Scientist: The target is an SRR1-like domain-containing protein from the fungus Trichophyton, and the site spans several short helices and neighbouring loops.

Target sequence: MTFPTDFKIDEIVAFACGRIAQTLEDRLSPWTDIIKRRVSYQHGLICTIRKTLSKRMGARGIQCFAQDPAYTTIDYELLKMHAITTIDDPEGFLMIDDTTLVISMAPNIPVKGIIAHTAQPAMIVWDIDNGENTFCTDPTSSRLKEFLDSSYSRTEFPHDPDNFKDVAMYTKLGS

Starting minibinder, with three helices: MKKVELTKEELEVLKSYREEAYNIVREESDDPYFGILPGKKAKKVRKKLDKFDEDNPKAIKVLKRIKKKKNKRKR

Computed backbone of the complex, before any changes:
């Protein structure tokens, strides 16, 4: 994975990664195993991207934030142990600027549309909407497609069919 | 960490837009916790989100003001 050297990344903001500390309702869900695996993957991805940015771009002091209304105090403590600060909705959308890398893999809200209307992040990692997806959680509107096509170049993201099948990385075109 | 300062109206519009867009996705979801949409429903939701934006031009203007505030703050 190659990152541009001209960008400055100050923070990573991740949306809807899912609570780590399962409730009784979570454990009784027919989706519990899939949810647990995808939750772990998304939080691990935050740490992996922070590490990669630090190594490859010499970036220092990258702050990591995660927003999910489902988080509890237990999640706050667990994430803090990994230097990830939890934030309350809608603060994640407000802090995104041109030094932010956004992660949104399987949100249960339309994160993409809100971001496209309110920000111009430096980098974006989220699911691909090619119109042929069998399943997605945050479908792309026509305005979002225009936002991406006009302002970003798409680069390849490592394939992981067991967790998230179709993910892309977008990097803001030079400005 | 930098945040743009919003008026009360701007914050309320952002929250309302988020909640209404969430309801559009949730109404079609087979899983109320995860919001997973089969491909047919995903296409339907995409059209509904486009229509929602078209029907709410005042809200979109407010969201664009937030974006402009962020652009004015960069160096």
């Amino acid at each position: 994975m190659t990152f541009p050297t001209d960008f400055k990344i100050d923070e990573i903001v991740a949306f809807a990664c899912g609570r780590i500390a399962q409730t009784l309702e979570d454990r009784l869900s027919p989706w519990t195993d899939i949810i647990k695996r995808r939750v772990s993957y998304q939080h691990g991805l935050i740490c992996t991207i922070r590490k990669t940015l630090s190594k490859r771009m010499g970036a220092r002091g990258i702050q990591c934030f995660a927003q999910d209304p489902a988080y509890t105090t237990i999640d706050y403590e667990l994430l803090k142990m990994h230097a990830i600060t939890t934030i309350d909705d809608p603060e994640g959308f407000l802090m995104i600027d041109d030094t932010t890398l956004v992660i949104s893999m399987a949100p249960n809200i339309p994160v993409k549309g809100i971001i496209a209307h309110t920000a111009q992040p430096a980098m974006i990692v989220w699911d691909i909407d090619n119109g042929e997806n069998t399943f997605c959680t945050d479908p792309t509107s026509s305005r979002l497609k225009e936002f991406l096509d006009s302002s970003y170049s798409r680069t390849e993201f490592p394939h992981d069919p067991d967790n998230f099948k179709d993910v892309a990385m977008y990097t803001k075109l030079g400005s | 960490m930098k945040k743009v300062e919003l008026t009360k109206e701007e914050l309320e519009v952002l929250k309302s837009y988020r909640e209404e867009a969430y309801n559009i996705v949730r109404e079609e979801s087979d899983d109320p916790y995860f919001g997973i949409l089969p491909g047919k429903k995903a296409k339907k939701v995409r059209k509904k989100l486009d229509k929602f934006d078209e029907d709410n031009p005042k809200a979109i203007k407010v969201l664009k003001r937030i974006k402009k505030k962020k652009n004015k703050r960069k160096r």

Colleague: Every structure and binding outcome here is computed, not measured. Each variant is compared with the template, the best design so far, and swaps are always in the binder.

Scientist: Is the binder improved by p.Val4Trp with p.Lys70Val? Val4 grazes target Leu94, while Lys70, in helix 3, hydrogen-bonds to the backbone of target Phe93, Ile96 and Thr118.

Colleague: It appears not; predicted binding worsens. No reliable pose emerges. Valine cannot make those side-chain hydrogen bonds, though the bulky tryptophan may also contribute.

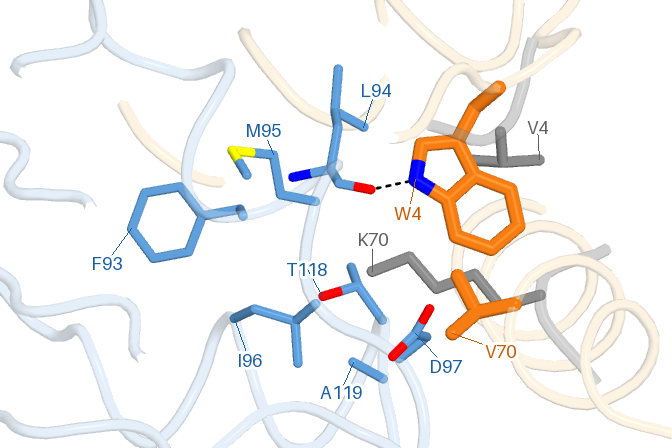
Swaps p.Lys70Val and p.Val4Trp near target Phe93, Leu94 and Thr118, with old side chains gray, new ones orange and target residues blue. Only one of the repeated predictions is pictured each time, with dashes for its possible hydrogen bonds; the text goes by what most predictions agree on, which may be fewer bonds.

Scientist: Does p.Ile36Ala with p.Ile60Glu do anything? Loop residue Ile36 rests on target Phe135, and helix 3's Ile60 on target His117.

Colleague: Not really, the prediction is neutral. Both replacements keep those contacts, so neither seems to require isoleucine.

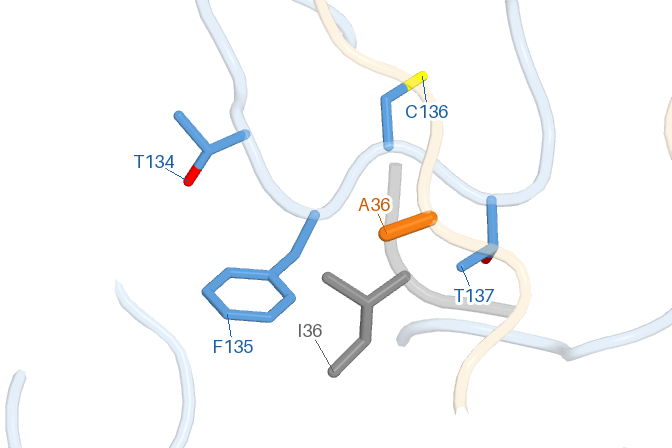
Swap p.Ile36Ala beside target Phe135.

Scientist: Do p.Lys67Ser and p.Lys74Trp make it stick better? In helix 3, Lys67 hydrogen-bonds to target Ala116's backbone, and Lys74 forms a salt bridge with target Asp98.

Colleague: No, modelled binding stays roughly where it was. Serine bonds to target Ala119's backbone instead, and tryptophan finds no steady partner. The Asp98 bridge looks dispensable here.

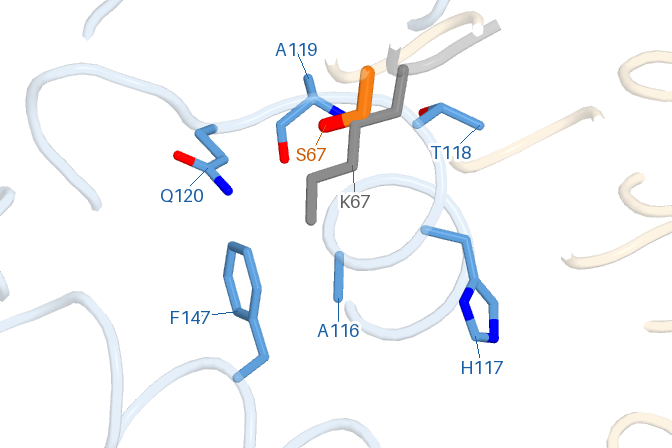
Swap p.Lys67Ser near target Ala116, Thr118 and Ala119.

Scientist: Would p.Gly35Met with p.Leu37Ile tighten or loosen the grip? In the central loop, Gly35 skims target Asn108, Cys136 and Thr137. Leu37 packs against target Pro139 and shares a backbone hydrogen bond with Cys136.

Colleague: Tighten it, the prediction says. Met35 settles against Asn108, and Ile37 keeps its contacts while adding packing on Cys136. A snugger loop may explain it, though neither swap is isolated. Both enter the template.

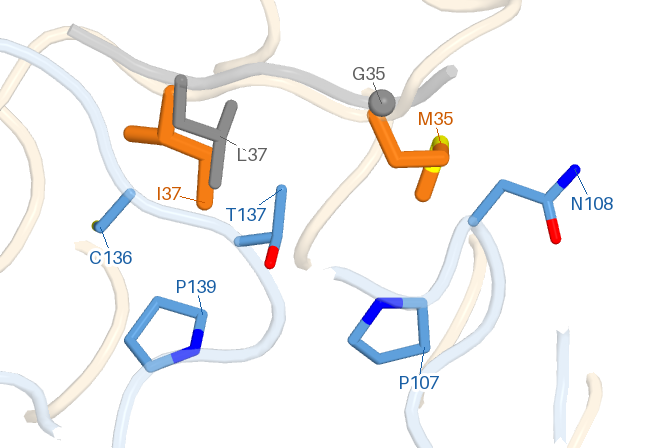
Swaps p.Leu37Ile and p.Gly35Met near target Asn108, Cys136 and Pro139.

Scientist: Explain what p.Arg18Lys with p.Ile60Leu does. Arg18, in helix 1, bridges to target Asp89 and touches target Ile114; Ile60 lies against target His117.

Colleague: The pair enhances predicted binding. Lys18 keeps both contacts and also reaches target Phe93, while Leu60 stays on His117. Similar chemistry in a different shape may fit better. Both carry forward, with the credit undivided.

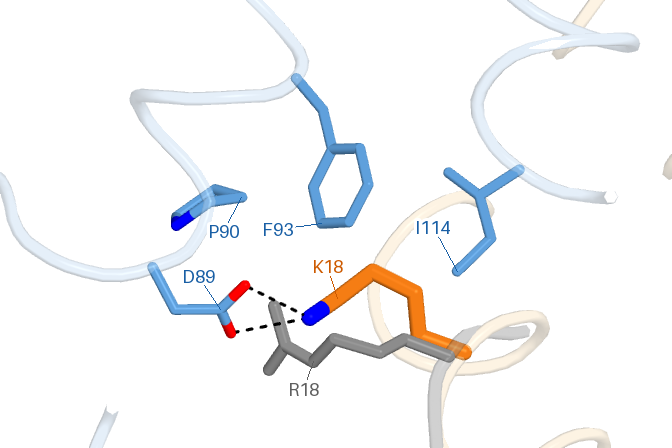
Swap p.Arg18Lys near target Asp89, Phe93 and Ile114.

Scientist: Is the template improved by p.Tyr17Gln and p.Lys74Arg? Helix 1's Tyr17 packs against target Ile114 and His117, hydrogen-bonding to the latter. Lys74 pairs with target Asp98.

Colleague: It appears not; computed binding worsens. Arg74 keeps the bridge, but Gln17 only brushes Ile114, so losing the aromatic ring is the likelier cause.

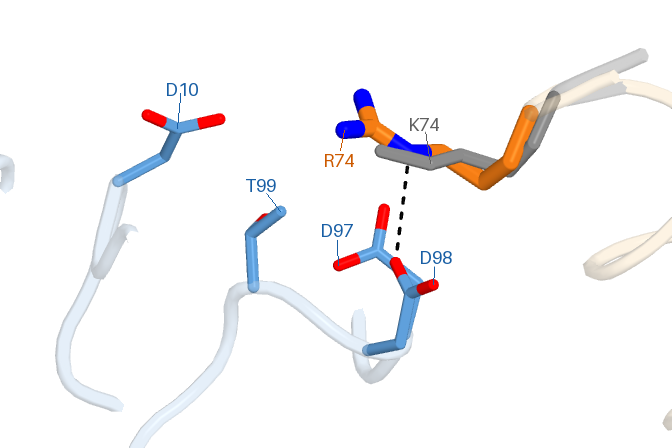
Swap p.Lys74Arg beside target Asp98.

Scientist: Does p.Leu49His do anything at all? Leu49, in helix 2, lightly touches target Pro139 and Ser141.

Colleague: Yes, it weakens predicted binding. Histidine only grazes Ser141, and binder Tyr33 loses a backbone hydrogen bond to target Asn108. Perhaps a nonpolar side chain better suits the proline's neighbourhood.

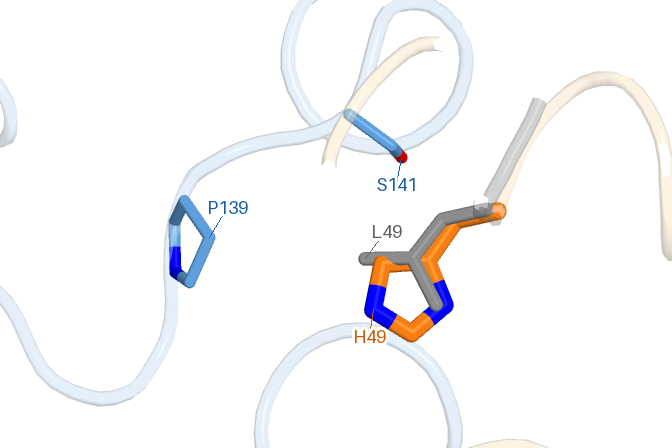
Swap p.Leu49His near target Pro139 and Ser141.

Scientist: Do p.Lys3Arg and p.Asp53Gln help it stick? Lys3 bridges to target Glu91 and lies along target Leu94 and Met95. Helix 2's Asp53 hydrogen-bonds to target His117 and bridges to target Arg143.

Colleague: No, they make modelled binding worse. The pose shifts, Arg3 keeps only its bridge, and Gln53 loses both partners. The missing negative charge plausibly matters, as may the lost packing.

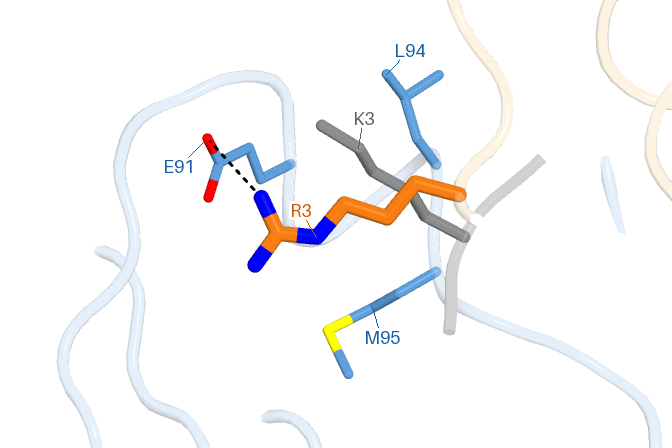
Swap p.Lys3Arg near target Glu91, Leu94 and Met95.

Scientist: Would p.Arg46Ala with p.Leu60Gln tighten or loosen the grip? Arg46, in helix 2, bridges to target Asp129 and hydrogen-bonds to target Thr140's backbone. Leu60 contacts target His117.

Colleague: Loosen it sharply, by prediction, leaving no dependable pose. Position 60 tolerates polar glutamate in an earlier variant, so I suspect the loss of arginine.

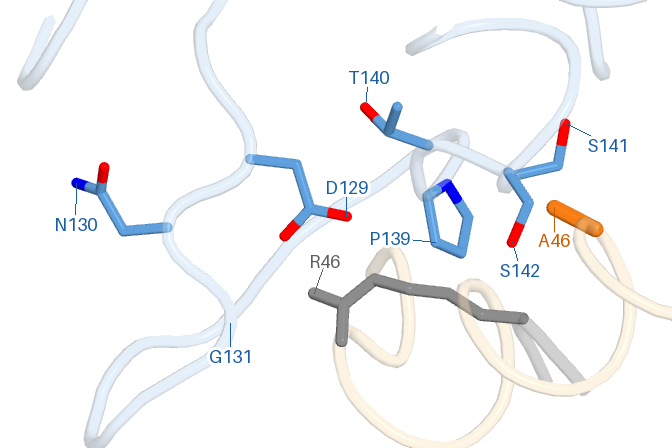
Swap p.Arg46Ala near target Asp129 and Thr140, overlaid on the template's pose.

Scientist: Explain the effect of p.Arg46Lys with p.Leu63Val. Arg46 has those same partners, and helix 3's Leu63 covers target His117 and Thr118.

Colleague: They greatly impair predicted binding. Again the pose is uncertain. Positive charge alone may not replace arginine's reach and hydrogen bonding, but the shorter valine could also be responsible.

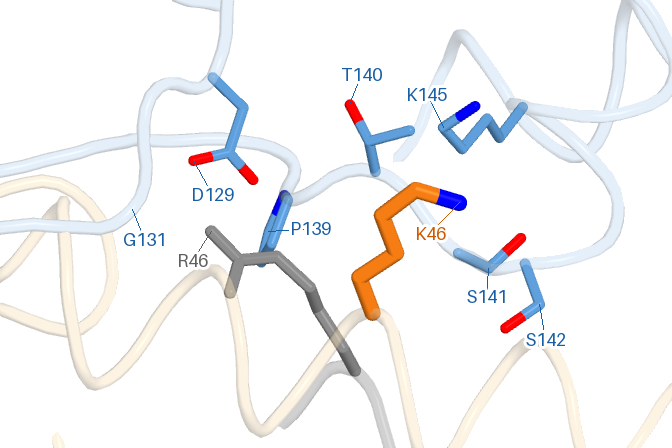
Swap p.Arg46Lys near target Asp129 and Thr140, overlaid on the template's pose.

Scientist: Is the binder improved by p.Leu60Glu and p.Lys70Ile? Leu60 sits on target His117, and Lys70 makes its backbone hydrogen bonds beside target Leu94.

Colleague: It appears not; predicted binding drops. Glu60 gains a bridge to target Arg143, but Ile70 retains only packing on Leu94. As with valine, the likely cost is the amino group that binds the target's backbone carbonyls.

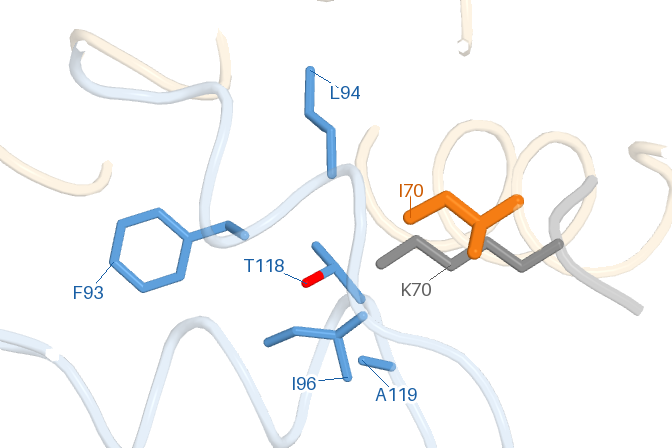
Swap p.Lys70Ile near target Phe93, Leu94, Ile96 and Thr118.

Scientist: Does p.Leu60Tyr, at that same contact with target His117, do anything?

Colleague: Yes, it weakens computed binding. Tyrosine still touches His117, while binder Lys74 loses its bridge to target Asp98. The ring may be too bulky, but the contacts give no clear explanation.

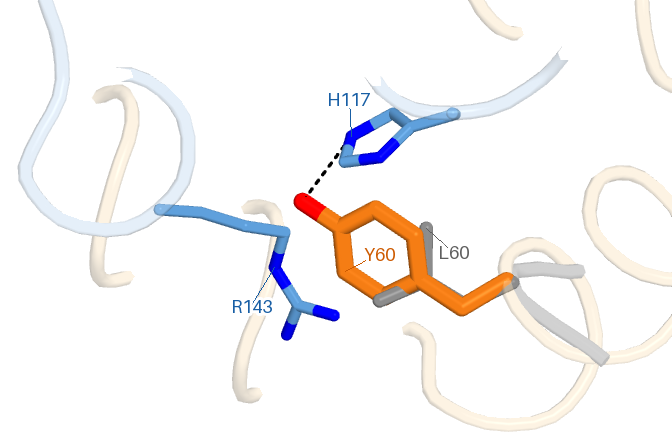
Swap p.Leu60Tyr near target His117 and Arg143.

Scientist: Does p.Asp53Glu make it stick better? Asp53 engages target His117 and Arg143.

Colleague: Yes, it improves predicted binding. Glutamate keeps both partners, and binder Val25 and Ile36 gain packing on target Pro139 and Thr137 respectively, though binder Tyr17 loses its hydrogen bond. The extra methylene may let the charges pair more comfortably. Glu53 joins the template.

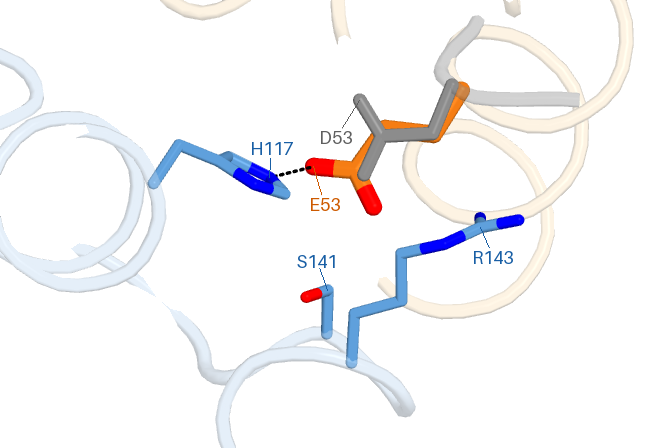
Swap p.Asp53Glu near target His117 and Arg143.

Scientist: Would p.Lys64Glu with p.Lys67Arg tighten or loosen the grip? Helix 3's Lys64 grazes target His117. Lys67 bonds to target Ala116's backbone and lies against target Thr118 and Ala119.

Colleague: Loosen it, in the prediction. Both positions keep their contacts, while binder Val4 loses a backbone hydrogen bond to target Leu94. The local contacts don't account for it.

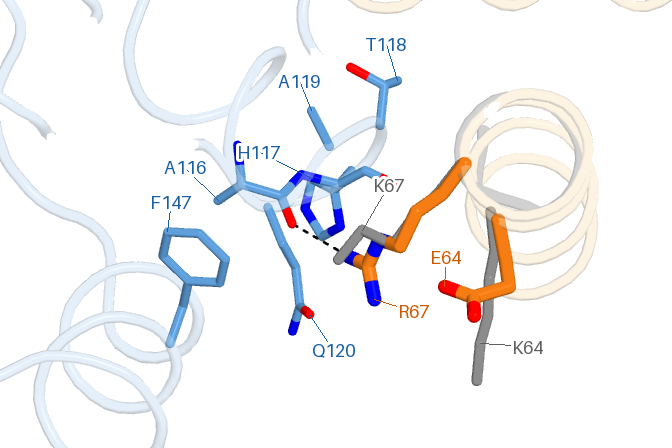
Swaps p.Lys67Arg and p.Lys64Glu near target Ala116, His117 and Thr118.

Scientist: Explain what p.Glu53Arg with p.Arg73Gln does. Glu53 engages target His117 and Arg143, and helix 3's Arg73 bridges to target Asp97.

Colleague: They severely impair modelled binding, and no credible pose remains. Arg53 would face a like charge in Arg143, and glutamine cannot form the Asp97 salt bridge. Either could contribute.

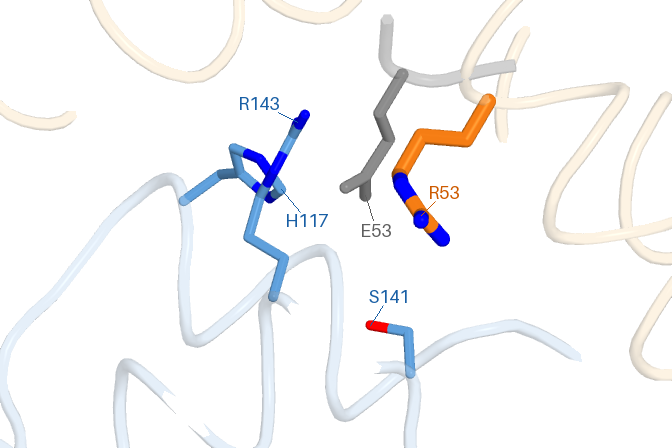
Swap p.Glu53Arg near target His117 and Arg143.

Scientist: Is the binder improved by p.Lys67Arg alone, where lysine meets target Ala116, Thr118 and Ala119?

Colleague: It appears not; predicted binding hardly changes. Arginine keeps those contacts and adds target Gln120. That points to p.Lys64Glu as the liability in the earlier pair.

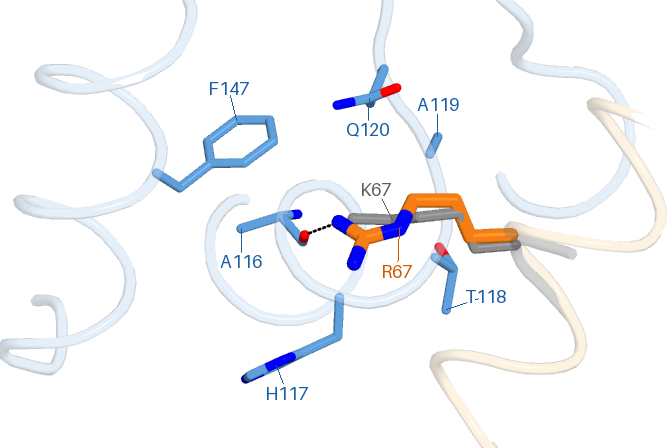
Swap p.Lys67Arg near target Ala116, Thr118, Ala119 and Gln120.

Scientist: Does p.Tyr33Lys with p.Val45Ile do anything? Loop residue Tyr33 packs against target Ile35 and makes a backbone hydrogen bond to target Asn108. Helix 2's Val45 touches target Pro139.

Colleague: Yes, it weakens predicted binding greatly. Ile45 still meets Pro139, but Lys33 only skims target Glu25 and Asn108. The aromatic ring probably helps seat the loop, though the swaps aren't separated.

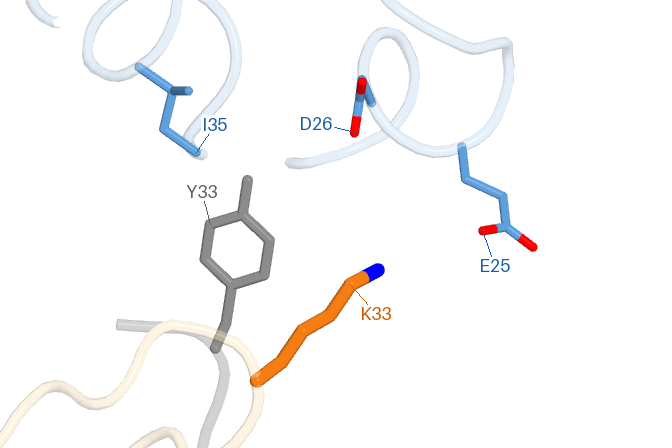
Swap p.Tyr33Lys near target Glu25 and Ile35.

Scientist: Which design comes out best overall?

Colleague: The one carrying p.Arg18Lys, p.Gly35Met, p.Leu37Ile, p.Asp53Glu and p.Ile60Leu. Its predicted binding is far better than the start's, with a confidently modelled interface.

Final sequence: MKKVELTKEELEVLKSYKEEAYNIVREESDDPYFMIIPGKKAKKVRKKLDKFEEDNPKALKVLKRIKKKKNKRKR

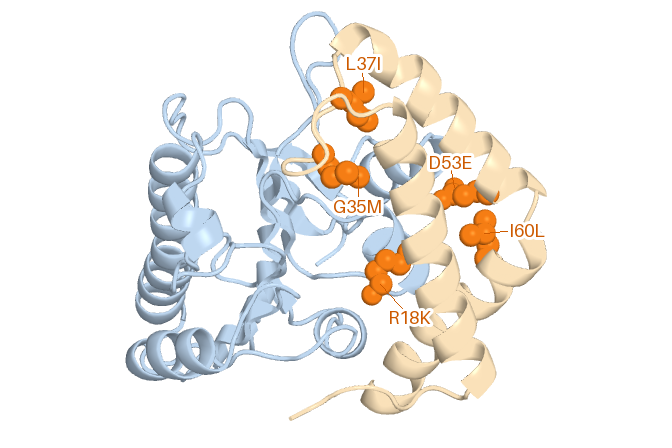
The final complex, with the target pale blue, the binder pale orange and side chains that differ from the start as orange spheres.

Scientist: So what does this target want from a binder?

Colleague: The predictions favor an acid at binder position 53, preferably glutamate, facing target His117 and Arg143. They favor lysine at 70 to bond with the target's backbone, and arginine at 46 by target Thr140, although its Asp129 bridge is absent from the final model.

For packing, they favor the binder's Tyr17 and Lys18 against target Ile114, with Lys18 also pairing with target Asp89, and leucines at 60 and 63 over target His117. In the binder's loop, Tyr33, Met35 and Ile37 cover target Ile35, Asn108 and Cys136 respectively, with Leu49 nearby on target Pro139. Binder positions 36, 67 and 74 look more forgiving.

They disfavor histidine at 49, tyrosine at 60 and probably glutamate at 64. Removing the binder's aromatic rings at 17 or 33, replacing Arg46 or Lys70, or losing the acid at 53 also looks risky, though that evidence comes from paired swaps.